User: The target is small ribosomal subunit protein bS6 from an unclassified Ignavibacteriota bacterium, possibly just one domain of it, and the binder is a 65-residue minibinder.

Target sequence: MAERRRYETTLIINAALEDQEIDAVVSKVTKYIEDNGGEVENIKNAGRRRLAYPINKKYNGCYVHIQFLASSEFQTIYNKFLILEDTILRHLNLDLPDAMIEYRKQRDLEAGKVSTEKVEEKS

Starting binder: GKKERMARAIFKELMRRAGLSKKKRKRIRKNKKEILRKGVKALEKQGLNYFEAWDFMRELILEAQ

A model of the two together, with the target as the first chain:
């Protein structure tokens, strides 16, 4: 019935959690996606960083990006699921264009040739 | 940098045109697809490639909601 589309969820997770607890939150989200007929394609933990504004008196968050296939009908129940997760400070669900996947693959291959530790250069 | 400042300026203008308060988080979420589409198009007109523009707008929408 519903055609699957590619989406990306960006999560800001409570950074006070241990890394393993953050992984458990991510696993809970990916399991929910898959239990409802979706297919997780990629997970990128972008790391802990300081928030521009505090969220519930928290000043840091862990950013995680999840790419998946799902029907558009799933998005409503998925948003409700994410809202109820106290460890998730913010979430954003967007359609992910197929061309973005190809762009990111090429970018990651190029970064593999050049150190991805370029963050050290900003000092 | 320059691209980030440009993206932020365009985001602010889109919010103003849509009649959205920057403190109305739920309304920003309801309009996220339109804000993304318009912002990416505006940034492309300023010289950013589609992919850069998409990533900038995603971060701004997440930050504002």
């Amino acid at each position: 019935m519903a055609e699957r589309r590619r989406y990306e969820t960006t999560l800001i997770i409570n950074a006070a959690l241990e890394d393993q607890e953050i992984d458990a939150v991510v696993s809970k989200v990916t399991k929910y996606i898959e239990d409802n007929g979706g297919e997780v394609e990629n997970i990128k933990n972008a790391g802990r960083r300081r928030l521009a504004y505090p969220i519930n008196k928290k000043y840091n968050g862990c950013y995680v990006h999840i790419q998946f296939l799902a029907s558009s009908e799933f998005q409503t129940i998925y948003n409700k699921f994410l809202i109820l997760e106290d460890t998730i400070l913010r979430h954003l669900n967007l359609d992910l264009p197929d061309a973005m996947i190809e762009y990111r693959k090429q970018r990651d291959l190029e970064a593999g040739k050049v150190s991805t530790e370029k963050v050290e250069e900003k000092s | 940098g320059k691209k980030e400042r440009m993206a932020r300026a365009i985001f602010k203008e889109l919010m103003r045109r849509a009649g959205l308060s920057k403190k109305k988080r739920k309304r920003i979420r309801k309009n996220k697809k339109e804000i993304l589409r318009k912002g990416v198009k505006a940034l492309e007109k300023q010289g950013l490639n589609y992919f850069e523009a998409w990533d900038f707008m995603r971060e701004l929408i997440l930050e504002a909601q």

What is the site like?

Expert: It spans a face of the target's strands, including Glu8, Thr10, His65 and Leu92, a loop around Tyr53, and a helix bearing Met100 and Arg104. Every structure and binding outcome here is computed, not measured. Each round is compared with the template, the best design so far. The starting binder has no reliable predicted pose.

User: Round 1 puts leucine in place of Glu63, in the binder's third helix, with no dependable contacts to go on. How does that alter the interaction?

Expert: The predicted interaction is enhanced, and this becomes the template. The binder settles into a pose, with Leu63's backbone hydrogen-bonded to target Tyr53. A nonpolar side chain probably suits this spot better than a charge.

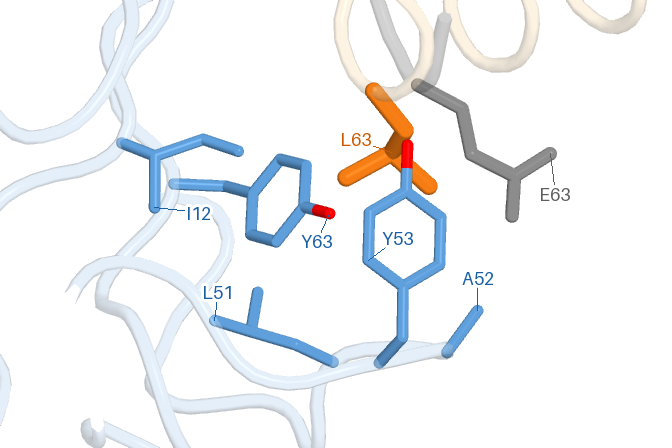
Leucine replacing Glu63 near target Ile12, Leu51 and Tyr53, with the old side chain gray, the new one orange and target residues blue. Each close-up shows one of several predicted models, with close polar atoms joined by dashes; the text goes by what most predictions agree on, which may be fewer bonds.

User: Round 2 tries arginine in place of Trp54, which rests against target Leu94, Pro97 and Met100. Does it bind better?

Expert: No, it is predicted to be far worse, with no credible pose. That greasy patch likely needs a broad nonpolar partner, which charged arginine is not.

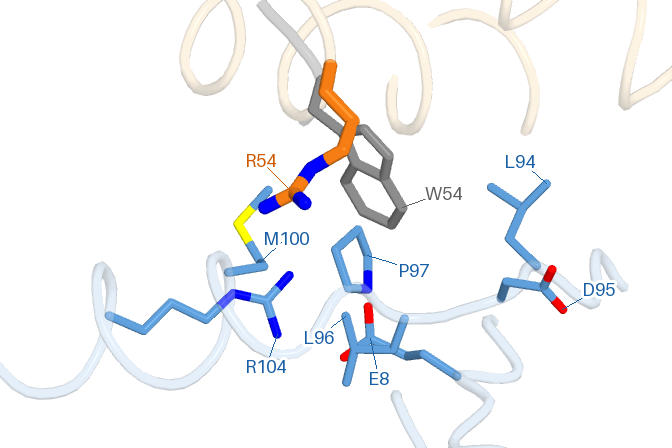
Arginine replacing Trp54, overlaid on the template's pose, near target Leu94, Pro97 and Met100.

User: Round 3 has alanine in place of Leu63, whose backbone bonds to target Tyr53. Is it worth ordering?

Expert: Predicted binding drops, so Leu63 stays. Alanine only grazes target Ala52 and Tyr53. Binder Lys22 gains contact with Tyr53, but Glu59 loses a hydrogen bond to target Tyr63. A methyl group seems too small to anchor this end.

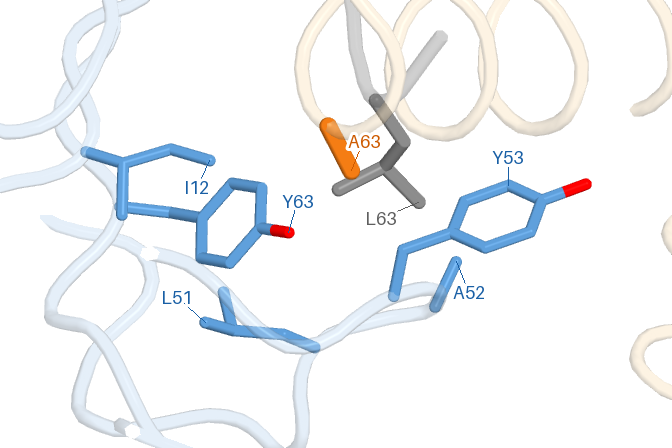
Alanine replacing Leu63 near target Leu51, Ala52 and Tyr53.

User: Round 4 puts tyrosine in place of Leu62, which lies against target Thr10, Ile12, Arg90, His91 and Leu92. Enhancing, neutral or detrimental?

Expert: Strongly detrimental in the prediction, leaving no trustworthy pose. The ring is probably too bulky to fit between the helix and the target's strands.

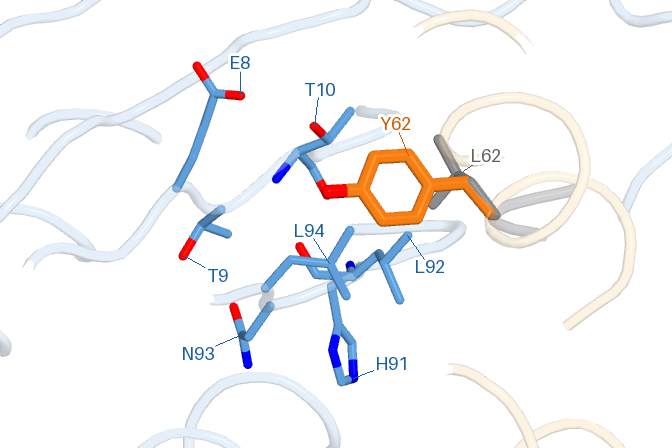
Tyrosine replacing Leu62, overlaid on the template's pose, near target Thr10, His91 and Leu92.

User: Round 5 combines glutamate in place of Leu62, on those strands, with threonine in place of Leu63, beside target Tyr53. What is your best estimate?

Expert: Binding weakens greatly, by this estimate, and the pose becomes uncertain. Making two nonpolar interface residues polar is a plausible cause, though their effects can't be separated.

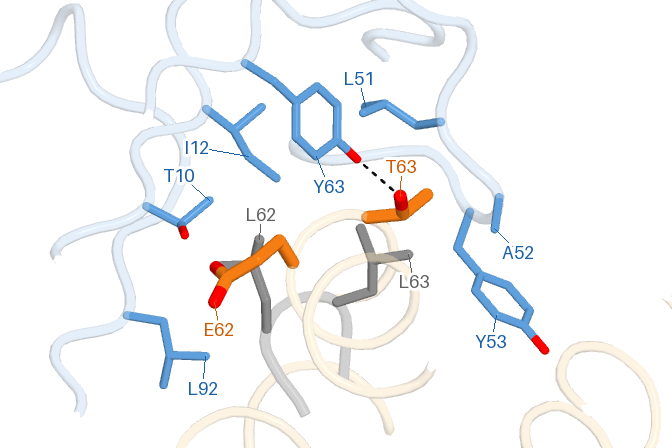
Glutamate and threonine replacing Leu62 and Leu63 near target Thr10, Ile12, Tyr53 and Leu92.

User: Round 6 has asparagine in place of Gly19, a loop residue without steady target contact, and alanine in place of Leu62, on the strands. How does the interaction change?

Expert: It is predicted to be enhanced, and both mutations enter the template. Asn19 makes no steady contact, while Ala62 sits on target Thr10 and Leu92. Binder Arg58 and Glu59 gain contacts with target His65, although Phe51, Trp54 and Arg58 each give up one elsewhere. Alanine may let the helix settle closer, but neither mutation is tested alone.

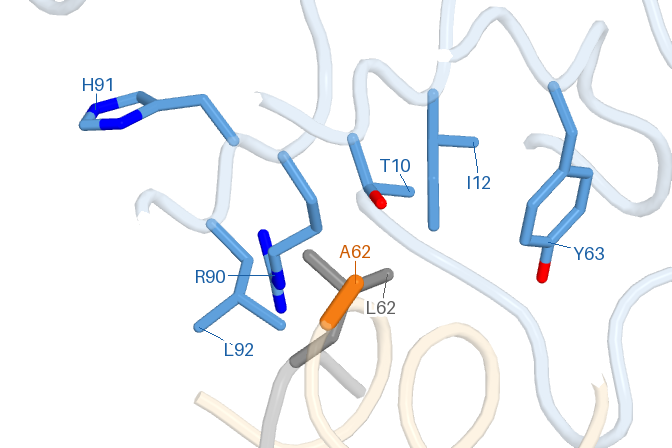
Alanine replacing Leu62 near target Thr10, Ile12 and Leu92.

User: Round 7 puts lysine in place of Glu59, tyrosine in place of Leu63 and glycine in place of Ala64. Glu59 salt-bridges target Arg49 and contacts target Tyr63 and His65. Leu63 now nestles among target Ile12, Leu51, Ala52, Tyr53 and Ile55, and Ala64 brushes Tyr53. Is binding better?

Expert: No, much worse by prediction, with no dependable pose. Lysine could repel target Arg49, tyrosine could crowd its neighbors and glycine could loosen the helix. Any of them may contribute.

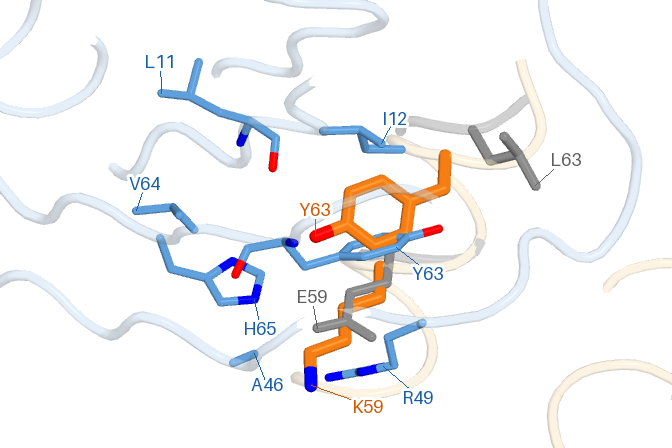
Lysine and tyrosine replacing Glu59 and Leu63, overlaid on the template's pose, near target Ile12, Arg49 and His65.

User: Round 8 has glutamate in place of Lys32, leucine in place of Lys33 and histidine in place of Glu59, the partner of target Arg49. In the second helix, Lys32 touches target Leu92 and Leu94 and bonds to Asn93's backbone, while Lys33 skims Asp95. Should I order it?

Expert: Predicted binding falls sharply, and no convincing pose remains. Removing the acid at 59 is again a suspect, but losing the two lysines could matter as much.

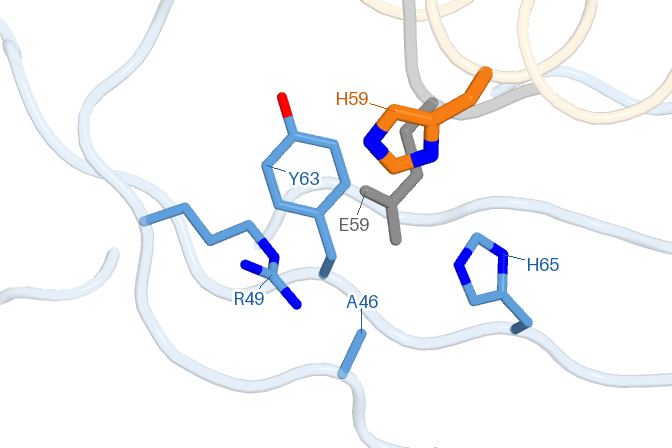
Histidine replacing Glu59 near target Arg49, Tyr63 and His65.

User: Round 9 tries lysine in place of Arg58, which salt-bridges target Glu8 and both touches and hydrogen-bonds His65. How would you classify its effect on affinity?

Expert: Neutral, as modelled, so the template keeps arginine. Lysine retains the salt bridge and hydrogen bond and leans on target Leu94, though it lies near the like charge of Arg104. Keeping the positive charge appears sufficient in this template.

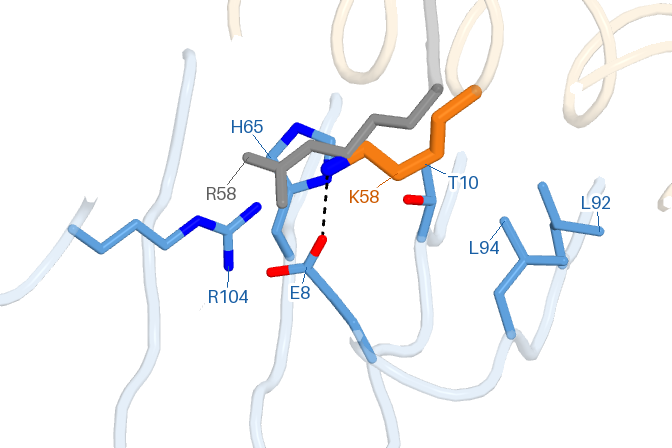
Lysine replacing Arg58 near target Glu8, His65, Leu94 and Arg104.

User: Round 10 puts tyrosine in place of Phe51, which lies on target Met100, Tyr103 and Arg104, and isoleucine in place of Leu63, in the pocket by target Leu51. Is binding strengthened, weakened or preserved?

Expert: Greatly weakened, by this estimate. Tyr51 keeps the same partners, and Ile63 loses only its contact with target Ala52 and a backbone bond to Arg90. Those small differences don't explain so large a drop, or show which mutation causes it.

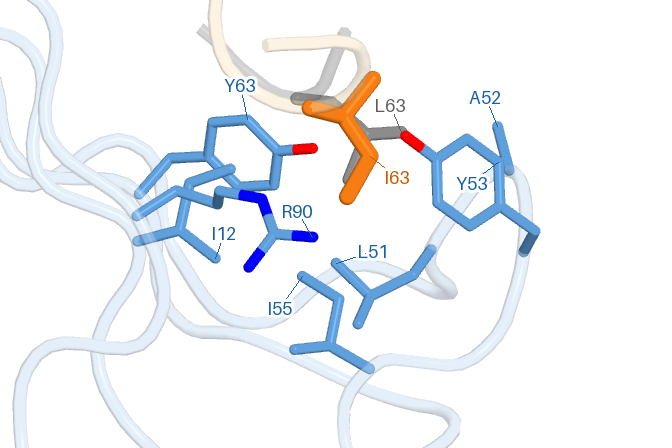
Isoleucine replacing Leu63 near target Ile12, Leu51, Ala52 and Tyr53.

User: Round 11 tests tyrosine in place of Leu63 alone, in that same pocket. What happens to the interaction?

Expert: The predicted interaction is diminished. The tyrosine keeps most of leucine's partners and bonds to target Tyr53's backbone, but loses Ala52, while binder Lys22 leaves Tyr53. Leucine's shape presumably fits better. The drop is milder than in round 7, suggesting that the other mutations there add to the harm.

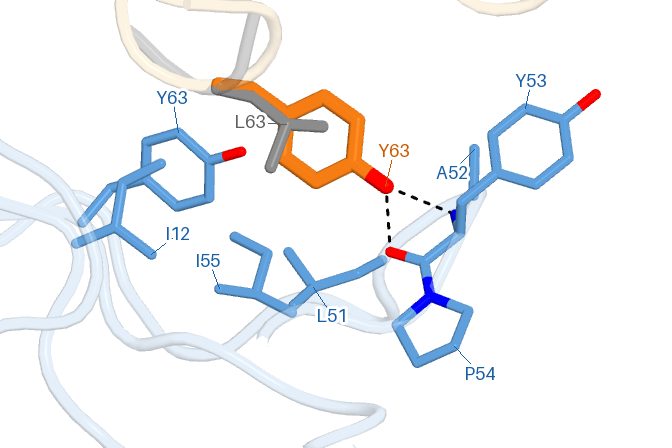
Tyrosine replacing Leu63 near target Ile12, Leu51, Tyr53 and Ile55.

User: Round 12 has tryptophan in place of Gln65, the binder's last residue, which hydrogen-bonds the backbone of target His91 and touches Leu92. Does it bind better?

Expert: No, the prediction is far worse. Tryptophan loses both contacts and only brushes target Arg90. The strand's backbone probably favors a slender polar partner over a bulky ring.

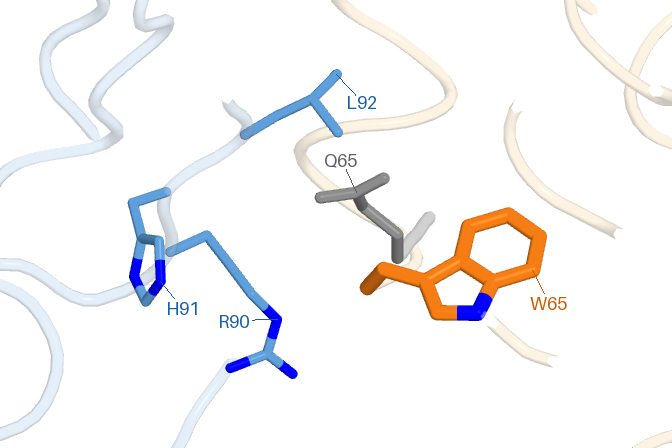
Tryptophan replacing Gln65 near target Arg90, His91 and Leu92.

User: Round 13 puts glutamine in place of Arg58, the partner of target Glu8 and His65. If I order it, should I expect better or worse binding?

Expert: Expect much worse; the binder has no reliable predicted pose. Glutamine can hydrogen-bond but cannot form a salt bridge. Together with the lysine result, that suggests the charge facing target Glu8 matters.

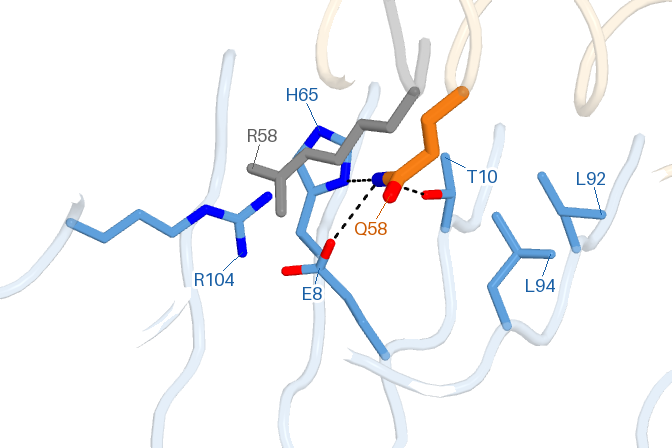
Glutamine replacing Arg58 near target Glu8, Thr10 and His65.

User: Round 14 tries serine in place of Ala62, which sits on target Thr10 and Leu92. Enhancing, neutral or detrimental?

Expert: Severely detrimental, as computed, with the pose no longer well defined. Serine is small too, so the likely trouble is burying its hydroxyl, or its weaker preference for helices.

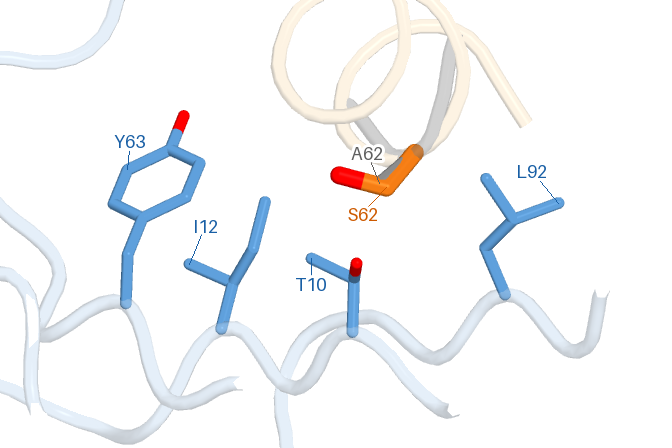
Serine replacing Ala62, overlaid on the template's pose, near target Thr10 and Leu92.

User: Round 15 pairs methionine in place of Phe51, on the target's Met100 helix, with alanine in place of Arg58, opposite target Glu8. What is your estimate?

Expert: Binding weakens substantially, by this estimate. Met51 keeps the old partners and adds target Arg107, but Ala58 hardly reaches Glu8 and loses His65. The missing salt bridge fits round 13, though methionine may share the blame.

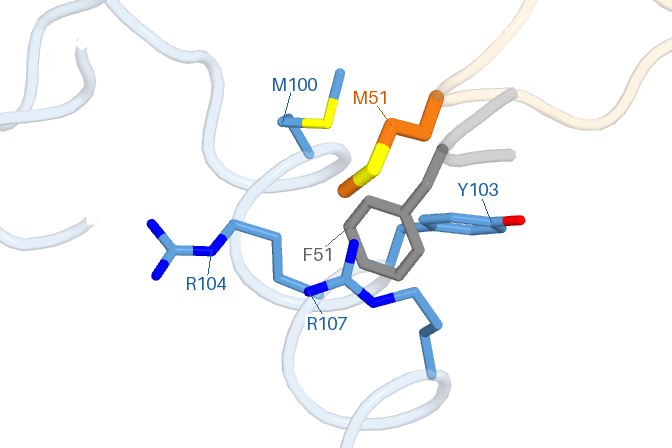
Methionine replacing Phe51 near target Met100, Tyr103, Arg104 and Arg107.

User: Round 16 puts glutamate in place of Asp55, a third-helix residue with no lasting target contact. How does that alter the interaction?

Expert: The modelled interaction is enhanced, and Glu55 joins the template. It lies against target Met100 and salt-bridges Arg104 and Arg107. Binder Phe51 and Trp54 also regain target Ala99 and Pro97, respectively. One extra methylene apparently brings the same charge within reach of both arginines.

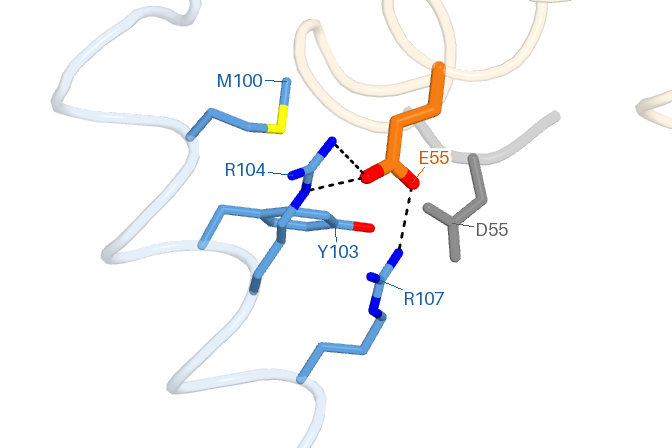
Glutamate replacing Asp55 near target Met100, Arg104 and Arg107.

User: Round 17 repeats lysine in place of Arg58 on this template, where the arginine still engages target Glu8 and His65 and lies near Arg104. Is binding better?

Expert: No, it is predicted to be far worse. Lysine keeps the salt bridge and the bond to His65, and adds target Thr10 and Leu94, so the contacts don't account for the loss. A swap that is neutral in one template can be costly in another.

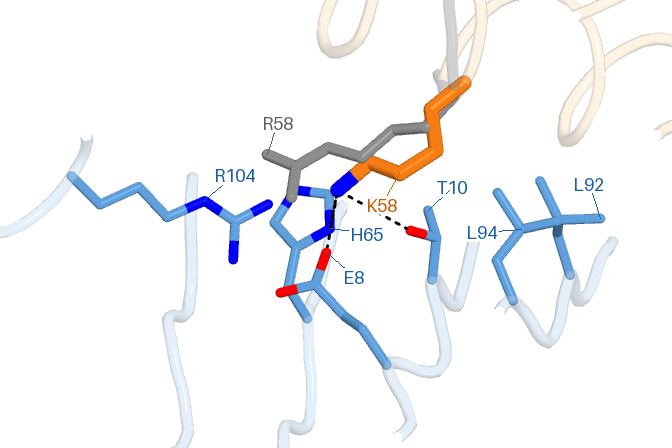
Lysine replacing Arg58 near target Glu8, Thr10, His65 and Arg104.

User: Round 18 has glutamate in place of Phe51, leucine in place of Ala62 and glutamine in place of Ala64. Phe51 covers target Ala99, Met100 and Tyr103, Ala62 touches Thr10 and Leu92, and Ala64's backbone bonds to Tyr53. Is this one to order?

Expert: Predicted binding drops steeply, and the pose shifts. Glu51 and Leu62 have no steady contacts, while Gln64 ends up by target Glu8, His65 and Arg107. Trading an aromatic anchor for a charge may help dislodge the helix, but no single cause is isolated.

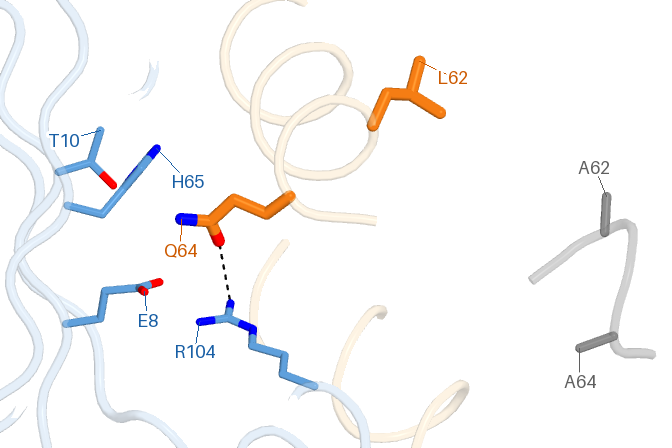
Leucine and glutamine replacing Ala62 and Ala64, with the old binder overlaid on the new pose, near target Glu8, Thr10 and His65.

User: Round 19 puts lysine in place of Asn31, lysine in place of Glu34 and alanine in place of Leu43. All are in the second helix, without steady target contact. How would you classify the effect?

Expert: Enhancing, by prediction, and all three are kept. The lysines only graze target Tyr53, and Ala43 has no steady contact. In the binder's first helix, Leu14 gains target Leu94 and Arg17 gains Asp95, while binder Arg8 and Arg25 lose contacts. The benefit may come indirectly from repositioned helices, and can't be assigned to one mutation.

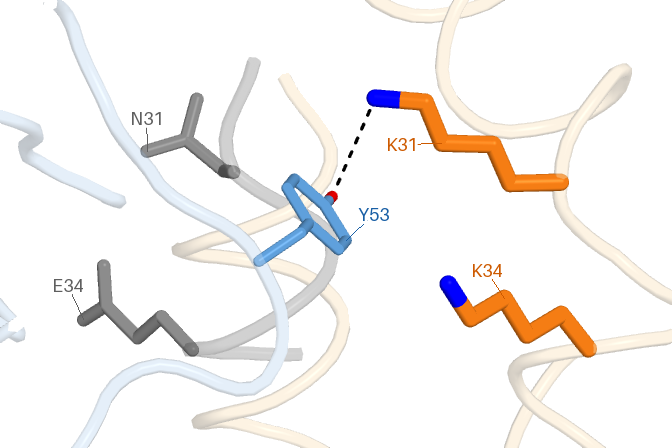
Lysines replacing Asn31 and Glu34, with the old binder overlaid on the new pose, near target Tyr53.

User: Which design is best overall?

Expert: The one from round 19, which carries Asn19, Lys31, Lys34, Ala43, Glu55, Ala62 and Leu63. It is predicted to bind far better than the start, with a confidently modelled interface.

Final binder: GKKERMARAIFKELMRRANLSKKKRKRIRKKKKKILRKGVKAAEKQGLNYFEAWEFMRELIALAQ

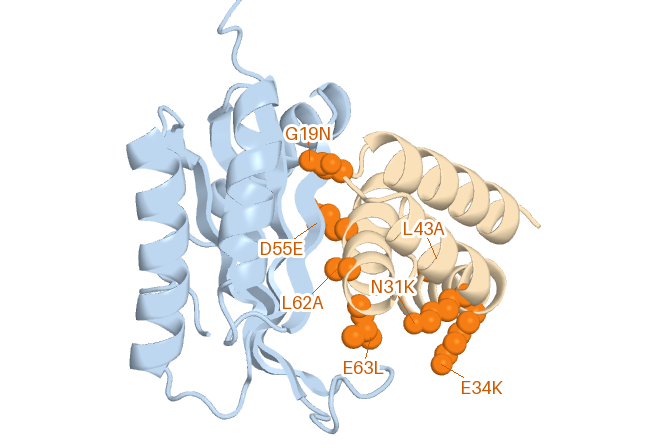
The whole final complex, with the target pale blue, the binder pale orange and side chains that differ from the start as orange spheres.

User: So what does this target want from a binder?

Expert: The predictions favor an interface carried mainly by the binder's third helix. Aromatic Phe51 and Trp54 cover the patch around target Met100, although position 51 is never varied alone. Position 62 suits a compact nonpolar residue against target Thr10 and Leu92, and leucine at 63 fits the pocket by target Ile12, Leu51 and Tyr53 better than alanine or tyrosine.

They also favor matched charges with enough reach: binder Glu55 to target Arg104 and Arg107, binder Arg58 to target Glu8 and, on less direct evidence, binder Glu59 to target Arg49. Binder Gln65, Arg17 and Asn19 add hydrogen bonds to the target's backbone between His91 and Asp95.

The predictions disfavor arginine at 54, an uncharged residue at 58, polar or aromatic side chains at 62 and a bulky ring at 65. Even lysine at 58 is best avoided once Glu55 is present.